# Nanobody design against UPF0102 protein A3D77_06570

The target was UPF0102 protein A3D77_06570 from Candidatus Gottesmanbacteria.

Target sequence: MNSPLLPHNLNLGSIGEEIASSYLQKKGFHIIDKNFRIRGGEIDLIGIWGKILIFIEVKTRIGDTFGPPEEAIDKRKLYHVTKSAEYYKLLHPHLPDTMRIDAVCISLKNDLTLEYINHYENVTG

Starting nanobody, numbered sequentially along its chain: DVQLQESGGGLVQAGGSLRLSCAASGSTSRFFIMGWWRQAPGKEREFVARIILRNDIQLADSVKGRFTISIDSAENTLALQMNRLKPEDTAVYYCFALSVGNYWGQGTQVTVSS

Folding the sequences together gives this model.
Amino acid sequence: MNSPLLPHNLNLGSIGEEIASSYLQKKGFHIIDKNFRIRGGEIDLIGIWGKILIFIEVKTRIGDTFGPPEEAIDKRKLYHVTKSAEYYKLLHPHLPDTMRIDAVCISLKNDLTLEYINHYENVTG
Amino acid sequence: DVQLQESGGGLVQAGGSLRLSCAASGSTSRFFIMGWWRQAPGKEREFVARIILRNDIQLADSVKGRFTISIDSAENTLALQMNRLKPEDTAVYYCFALSVGNYWGQGTQVTVSS
Repeated sequence: MNSPLLPHNLNLGSIGEEIASSYLQKKGFHIIDKNFRIRGGEIDLIGIWGKILIFIEVKTRIGDTFGPPEEAIDKRKLYHVTKSAEYYKLLHPHLPDTMRIDAVCISLKNDLTLEYINHYENVTG
Repeated sequence: DVQLQESGGGLVQAGGSLRLSCAASGSTSRFFIMGWWRQAPGKEREFVARIILRNDIQLADSVKGRFTISIDSAENTLALQMNRLKPEDTAVYYCFALSVGNYWGQGTQVTVSS
């Protein structure tokens, strides 16, 4: 790698989650929780949109070395997100019963300017 | 909706100093990356300095030890202190901010005479 502008300890996930949270809030989401973890799964963001409880997987890439962030969304990962979401609802029974899993994919250029943000609704259905 | 306004550019002799400021206005939540880029005549725009998540500072190798970047949280302004200026620092300097999109200022000219 011939680009020393990126510190090796840069937390790309944290940048991506902040971008995704801000993006979704501008779309009318209420972000109510972040980084929910259980044994066997995790959920990056959790929000409410109208009367729908929405669990959000955030994928972020810098440059094109590992392909676009959409390629990191797969059925096995979504299965684990689904299990974590069901458990989250059990822990929070007053939240809406209608649930959905979304993905937000964020691509940054090597100079850390934004290339795109894409929001994919209902990625399990 | 976001407007970035640079100030502080001008003409200075080599070895001198300038301080650039960038004020952000408009309705936006938060900037996750803020920084300075520059473009010399006939060259591509290049990175100078940035702050990531308000605490991780990065500087281009060509300006390390000479330039300092900071944010004034009270006024939500980004600053670039430029010391020991060289003729090769001559460029239009652009303020940049990242939130849910890329935001650029209109640029301020810095000219360093020999």

All structures and binding effects here were computed rather than measured, so experiments might show something different.

## Trial 1: threonine 28 to tryptophan, leucine 53 to proline

Changing the binder's threonine 28 to tryptophan in CDR1 and leucine 53 to proline in CDR2 gave a predicted loss against the baseline, the starting design. Thr28 had only grazed target Lys26, and tryptophan found no lasting contact. Leu53 had rested on the target's helical Ser14 and Ile15, but proline kept only Ile15, which binder Ile52 also lost. Proline's short reach may have weakened this patch, though neither change was tested alone.

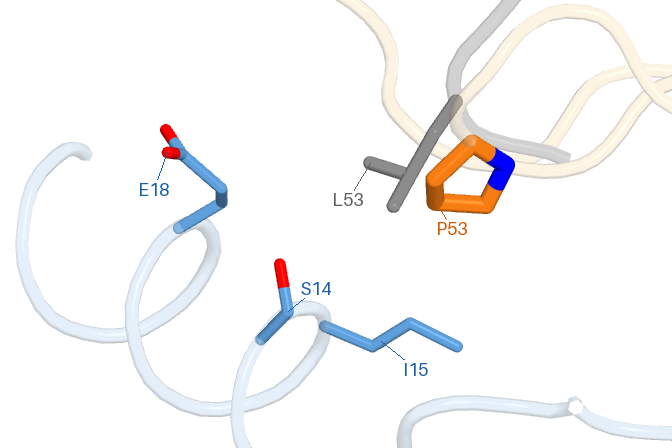
Leucine 53 to proline beside target Ser14, Ile15 and Glu18, with the old side chain gray, the new one orange and target residues blue. Only one of the repeated predictions is pictured each time, with dashes for its possible hydrogen bonds; the text follows the consensus of the predictions, so the two can differ.

## Trial 2: phenylalanine 32 to asparagine, arginine 50 to valine

With phenylalanine 32 to asparagine in CDR1 and arginine 50 to valine in CDR2, the binder ranked lower. Phe32 had lain against target Glu18, Ile19 and Ser22, and asparagine kept Glu18 and Ile19 while hydrogen-bonding to Ser22. Arg50 had bonded to the backbone of target Asp111 and packed against Leu112, whereas valine hardly reached Leu112. Binder Ile33 and Trp37 also lost contact with that loop, suggesting a loosened grip there, although either change could have contributed.

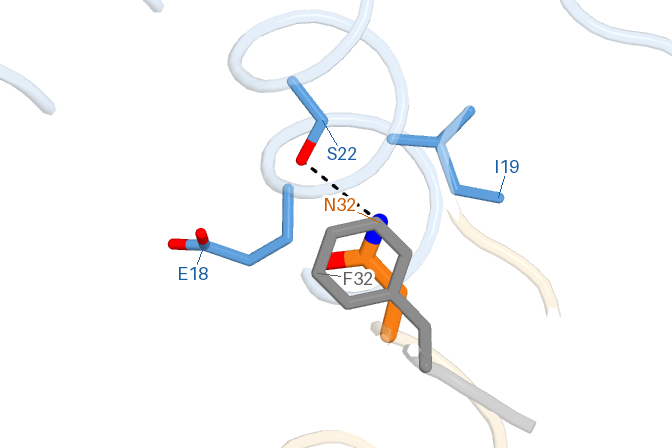
Phenylalanine 32 to asparagine, with target Glu18, Ile19 and Ser22.

## Trial 3: leucine 98 to isoleucine

Predicted binding was weaker after changing leucine 98 to isoleucine in CDR3. Leucine had packed against target Leu114. Isoleucine kept that contact and added Thr113, while binder Asn102 lost Thr113. Since both side chains are hydrophobic and equal in size, isoleucine's branching close to the backbone may have fitted less well.

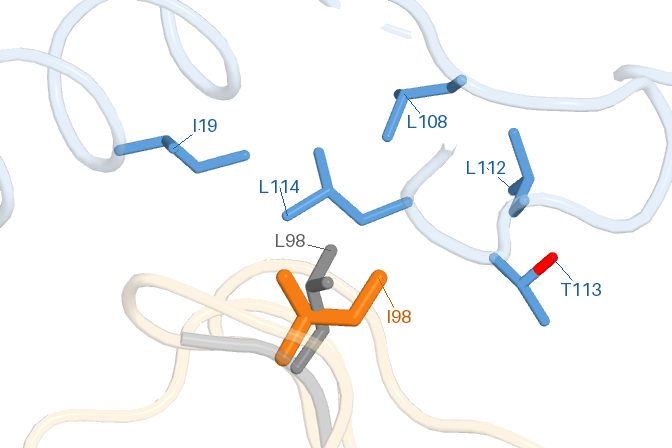
Leucine 98 to isoleucine, with target Ile19, Leu108, Leu112, Thr113 and Leu114.

## Trial 4: arginine 50 to tryptophan

Changing arginine 50 to tryptophan in CDR2 brought a large predicted loss. The binder could no longer be placed reliably on the target, so its new contacts were unknown. A bulky, rigid ring probably could not reproduce arginine's flexible reach to the backbone of target Asp111.

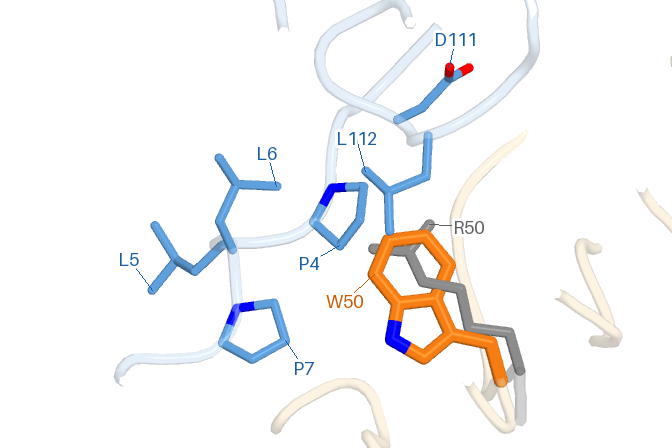
Arginine 50 to tryptophan, with target Pro4 to Pro7, Asp111 and Leu112.

## Trial 5: methionine 34 to leucine

The binder with methionine 34 to leucine in CDR1 was predicted to bind more tightly and became the baseline. Neither side chain touched the target consistently, so the contacts did not explain the gain. This position usually faces a nanobody's core, where leucine may have supported the neighboring binding residues differently.

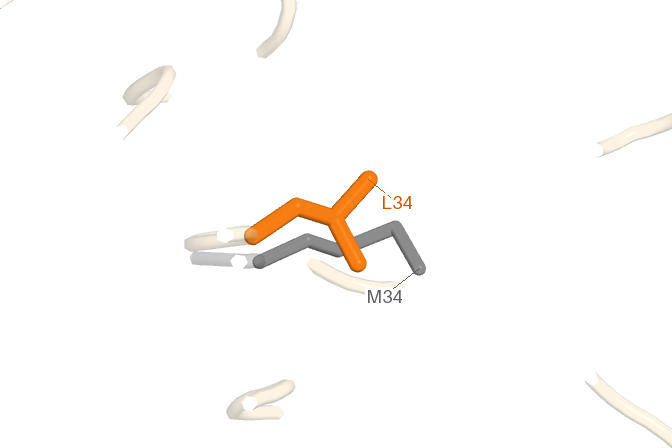
Methionine 34 to leucine, with no target residue near enough to draw.

## Trial 6: serine 99 to leucine

Changing serine 99 to leucine in CDR3 left the design far inferior by the score. Serine had only brushed target Ile19, and the leucine variant yielded no dependable binding arrangement. That faint original contact did not account for so large a drop.

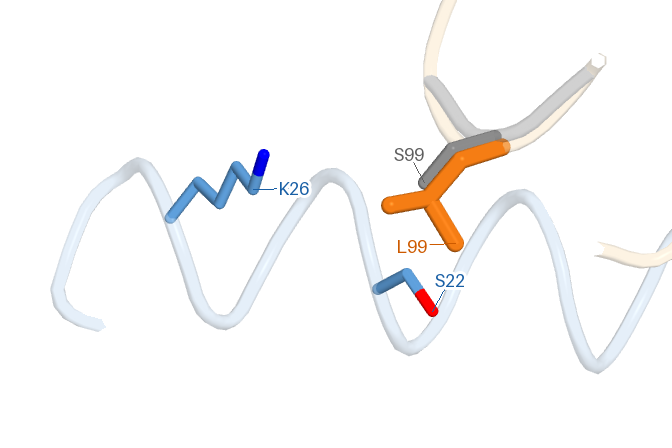
Serine 99 to leucine, with target Ser22 and Lys26.

## Trial 7: isoleucine 52 to leucine, glutamine 58 to leucine

Two CDR2 changes, isoleucine 52 to leucine and glutamine 58 to leucine, together ranked below the baseline. Leu52 kept isoleucine's packing on target Leu10 and Ile15 and added Leu6 and Pro7, while position 58 traded Pro7 for Leu5. However, binder Arg50 lost its bond to target Asp111, and binder Leu53 lost Ile15. Extra hydrophobic contact near the target's N-terminus apparently did not compensate.

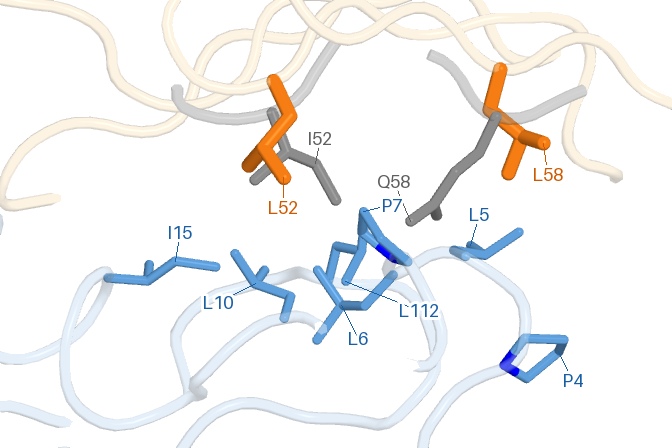
Isoleucine 52 to leucine and glutamine 58 to leucine, with target Pro4 to Pro7, Leu10, Ile15 and Leu112.

## Trial 8: phenylalanine 32 to tyrosine

A predicted loss followed phenylalanine 32 to tyrosine in CDR1. Tyrosine kept the packing on target Glu18 and Ile19 and formed hydrogen bonds to the Glu18 backbone and to Ser22, which phenylalanine had simply rested against. These contacts looked favorable and did not explain the result. The longer side chain may have been awkward to fit against the helix.

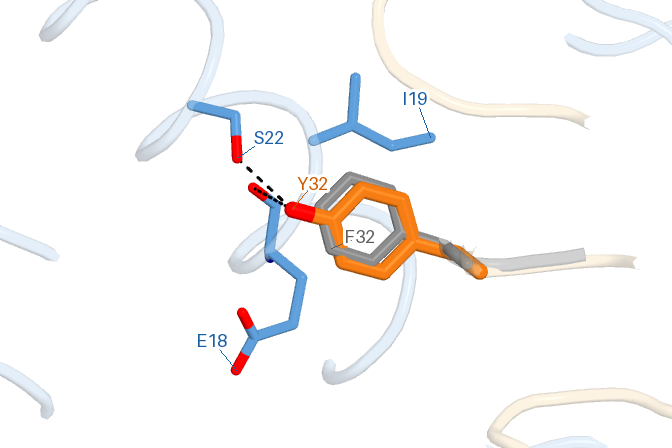
Phenylalanine 32 to tyrosine, with target Glu18, Ile19 and Ser22.

## Trial 9: phenylalanine 32 to leucine, leucine 53 to tyrosine

Combining phenylalanine 32 to leucine in CDR1 with leucine 53 to tyrosine in CDR2 weakened predicted binding. Leu32 held target Glu18 and Ile19 but lost Ser22. Tyr53 gave up leucine's packing on Ile15 and only skimmed Glu18, and binder Ile52 lost Ile15 too. Framework Trp37 and Trp104 gained target Thr113, but thinner coverage of the helix plausibly mattered more.

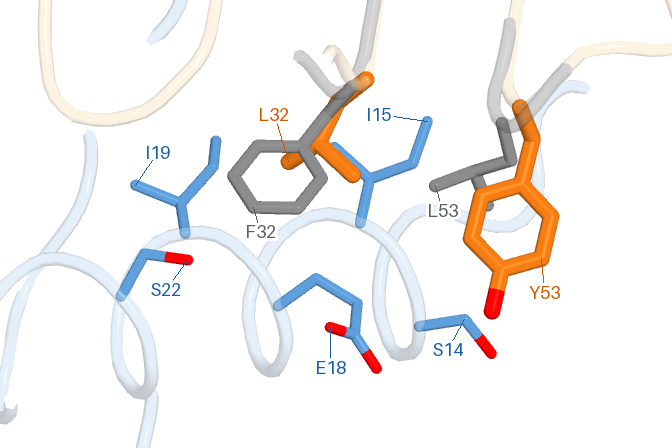
Phenylalanine 32 to leucine and leucine 53 to tyrosine, with target Ser14, Ile15, Glu18, Ile19 and Ser22.

## Trial 10: arginine 50 to leucine

With arginine 50 to leucine in CDR2, the binder was predicted to bind more weakly. Leucine left target Asp111 and Leu112 for Pro7, and the binder shifted, bringing its framework Phe47 against target Leu6 and Pro7 and taking its Ile52 off Leu10. Leucine's side chain cannot donate a hydrogen bond, and the movement suggested that arginine had helped set the binder's orientation.

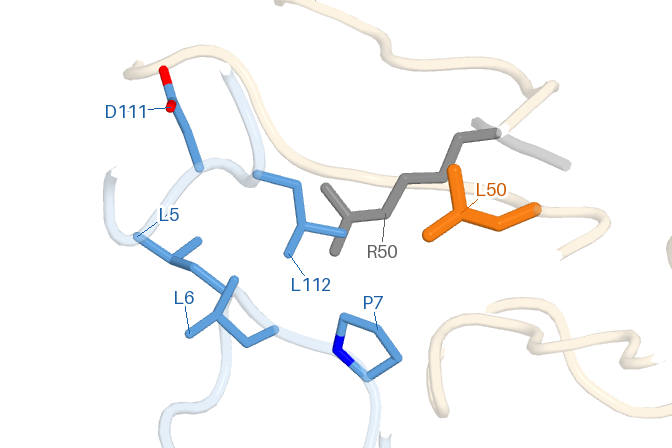
Arginine 50 to leucine, with target Leu5, Leu6, Pro7, Asp111 and Leu112.

## Trial 11: leucine 98 to asparagine

Changing leucine 98 to asparagine in CDR3 ranked far lower. Leucine had sat against target Leu114, but with asparagine the modelled complex was too uncertain to read. A polar amide was probably a poor partner for this hydrophobic surface.

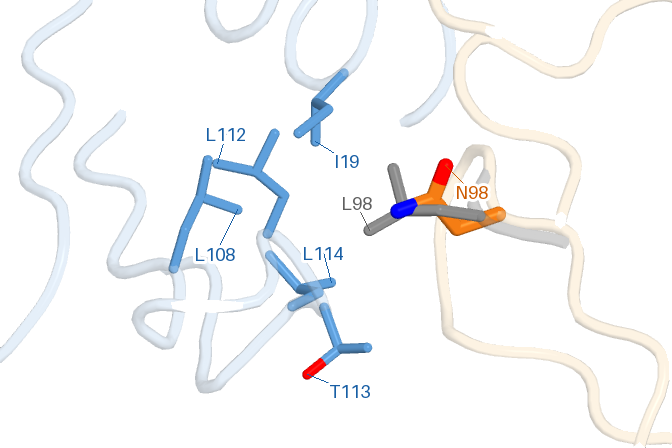
Leucine 98 to asparagine, with target Ile19, Leu108, Leu112, Thr113 and Leu114.

## Trial 12: serine 99 to arginine

Predicted binding was much weaker with serine 99 to arginine in CDR3. As with leucine here, no trustworthy placement emerged, although serine had scarcely met target Ile19. Larger side chains may have disturbed this version of the loop, but the contacts could not show it.

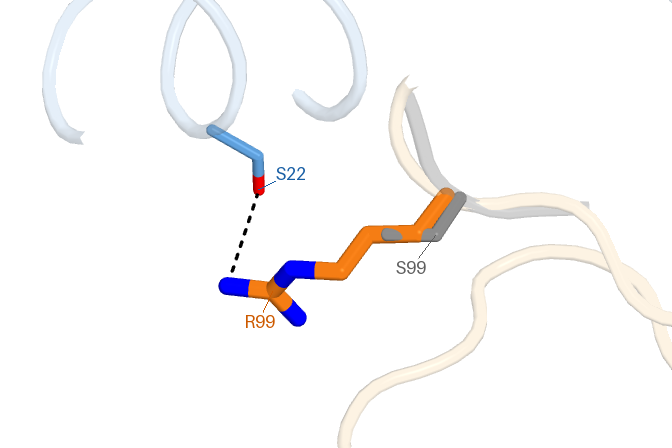
Serine 99 to arginine, with target Ser22.

## Trial 13: phenylalanine 32 to histidine

Changing phenylalanine 32 to histidine in CDR1 produced a predicted gain and was carried into the baseline. Histidine preserved the packing on target Glu18 and Ile19 and added hydrogen bonds to the Glu18 backbone and Ser22. Binder Leu53 also gained target Ser14 and Glu18. Tyrosine had made the same hydrogen bonds yet ranked lower, so the advantage may have lain in making them from a more compact ring.

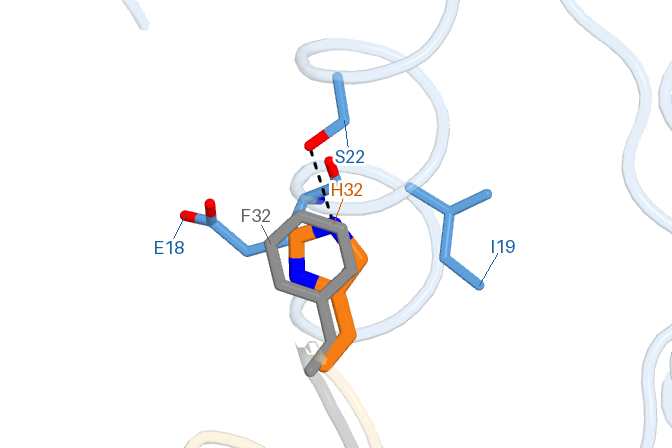
Phenylalanine 32 to histidine, with target Glu18, Ile19 and Ser22.

## Trial 14: histidine 32 to tryptophan

The design with histidine 32 to tryptophan in CDR1 ranked well below the new baseline. Tryptophan lay against target Glu18, Ile19 and Ser22 without histidine's hydrogen bonds. Binder Leu53 lost target Ser14, and binder Leu98 lost Thr113, consistent with an oversized ring disturbing the surrounding fit.

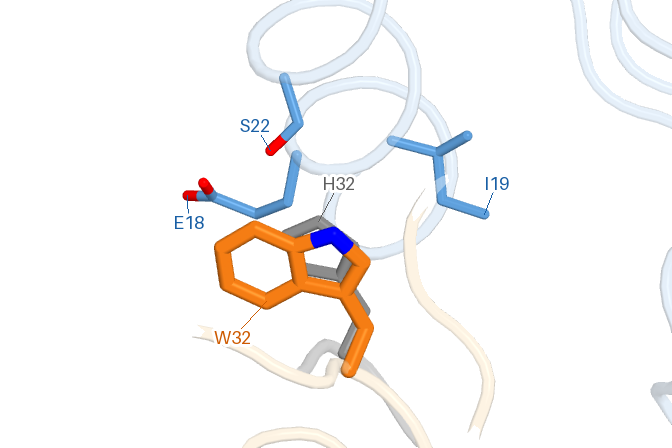
Histidine 32 to tryptophan, with target Glu18, Ile19 and Ser22.

## Trial 15: aspartate 56 to glutamate, leucine 98 to threonine

Pairing aspartate 56 to glutamate in CDR2 with leucine 98 to threonine in CDR3 caused a large predicted loss. Position 56 stayed marginal, brushing target Asn9 and Leu10 and now also Pro7. In this baseline Leu98 packed against target Ile19, Thr113 and Leu114, whereas the shorter, more polar threonine only grazed Ile19 and Leu114. That lost packing fitted the earlier results at position 98, although a cost from glutamate could not be excluded.

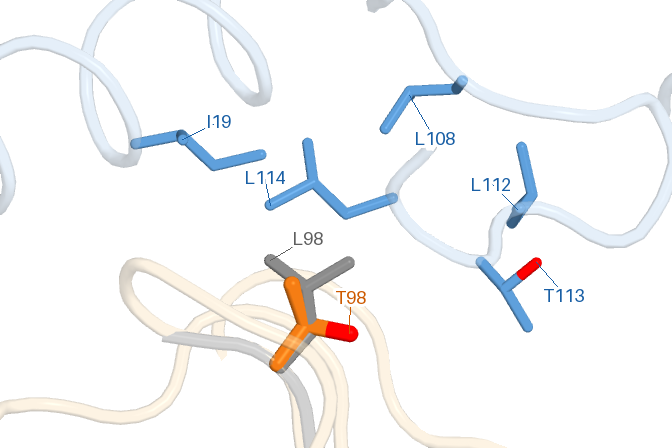
Leucine 98 to threonine, with target Ile19, Leu108, Leu112, Thr113 and Leu114.

## Trial 16: valine 100 to threonine, glycine 101 to glutamate

The CDR3 pair valine 100 to threonine and glycine 101 to glutamate was superior by the score, and both joined the baseline. Threonine, shaped much like valine, retained the packing on target Ser22, Tyr23 and Lys26 and added a hydrogen bond to Lys26. Glu101, like glycine, made only slight contact with target Leu114. The gain came despite binder Leu98 losing target Ile19 and Thr113, and binder Asn102 losing Thr113. The new bond was a plausible contributor, but the two changes were never separated.

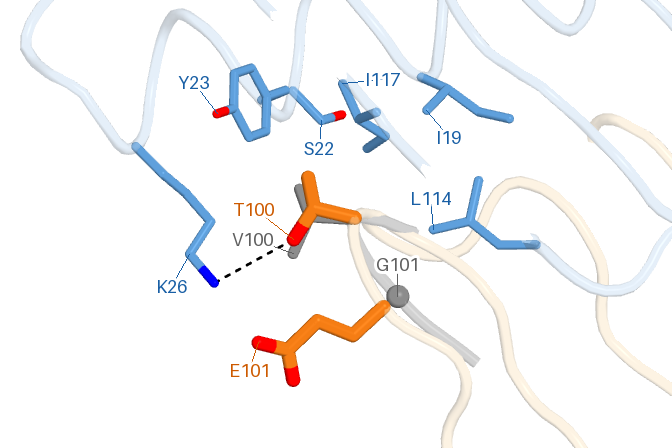
Valine 100 to threonine and glycine 101 to glutamate, with target Ile19, Ser22, Tyr23, Lys26, Leu114 and Ile117.

## Trial 17: isoleucine 52 to tryptophan

With isoleucine 52 to tryptophan in CDR2, the binder was predicted to bind far more weakly. Tryptophan kept target Ile15 and reached Leu6, Pro7 and Leu112, but gave up Leu10. Framework Trp37 lost both its packing and its hydrogen bond with target Asp111. As in trial 7, wider contact from position 52 coincided with a lost bond to Asp111, suggesting a cost to the neighboring fit.

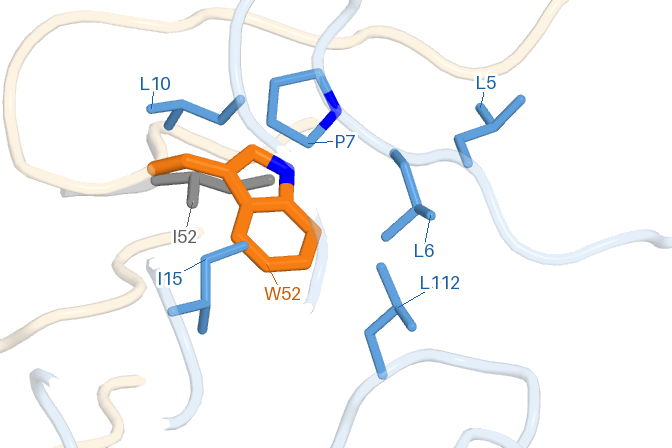
Isoleucine 52 to tryptophan, with target Leu5, Leu6, Pro7, Leu10, Ile15 and Leu112.

## Trial 18: aspartate 56 to leucine

Changing aspartate 56 to leucine in CDR2 left predicted binding about level, and the baseline kept aspartate. Asp56 by now packed against target Leu10, and leucine added Pro7. Neither the charge nor the extra hydrophobic contact seemed decisive here.

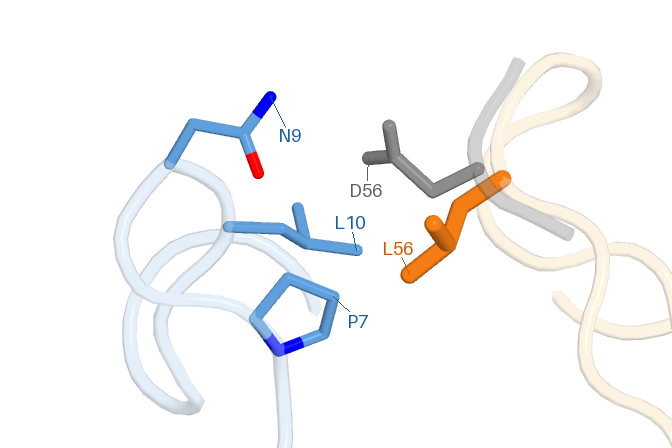
Aspartate 56 to leucine, with target Pro7, Asn9 and Leu10.

## Trial 19: serine 99 to leucine

Tried on the current baseline, serine 99 to leucine in CDR3 ranked about the same and was not kept. Leucine lightly touched target Ile19, as serine had, and also Ser22, while binder Thr100 lost its bond and packing with Lys26. The same change had brought a large predicted loss in trial 6. The intervening changes at positions 32, 100 and 101 may have made the loop more tolerant, though the contacts did not reveal how.

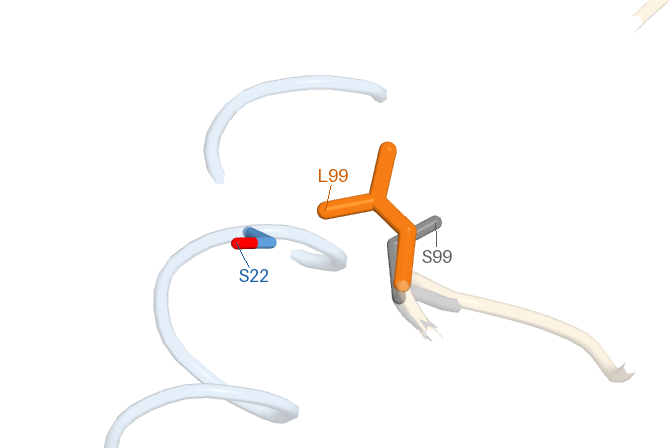
Serine 99 to leucine, with target Ser22.

## The final design

The best design came from trial 16 and carried phenylalanine 32 to histidine, methionine 34 to leucine, valine 100 to threonine and glycine 101 to glutamate. It ranked far above the start, and its interface was predicted with confidence.

Final sequence: DVQLQESGGGLVQAGGSLRLSCAASGSTSRFHILGWWRQAPGKEREFVARIILRNDIQLADSVKGRFTISIDSAENTLALQMNRLKPEDTAVYYCFALSTENYWGQGTQVTVSS

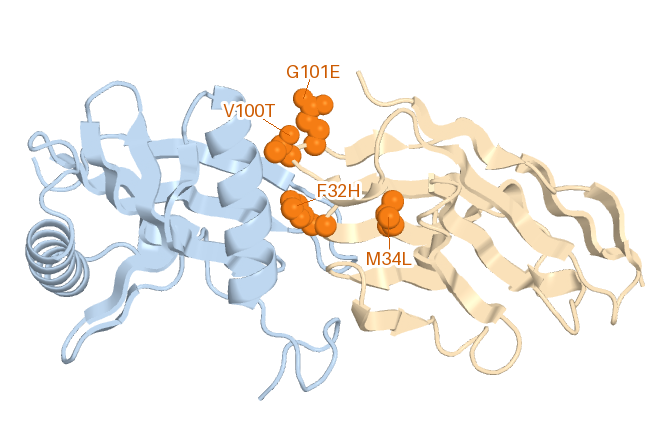
The final complex, with the target pale blue, the binder pale orange and the changed side chains as orange spheres.

## What this target wants from a binder

Along the target helix from Ser14 to Lys26, the predictions favored modestly sized side chains. Binder position 32 did best with histidine, a compact ring that hydrogen-bonded to target Glu18 and Ser22. Binder Ile52 and Leu53 supplied aliphatic packing around target Ile15. Binder Thr100 combined packing with a bond to target Lys26, though it was tested only alongside Glu101. Away from the interface, leucine was preferred to methionine at binder position 34.

At the target loop from Asp111 to Leu114, the predictions favored keeping the binder's long hydrogen-bond donor Arg50 by Asp111 and its hydrophobic Leu98 against Leu114. Binder Ile33, Trp37, Phe96, Asn102 and Trp104 completed this surface but were never varied.

The predictions argued against tryptophan at binder positions 32, 50 and 52, hydrophobic replacements for Arg50, and polar or beta-branched replacements for Leu98. Enlarging Ser99 was neutral at best. Extra contact with the target's N-terminal loop brought no predicted gain, and the favored designs kept their hold on both the helix and the Asp111 loop.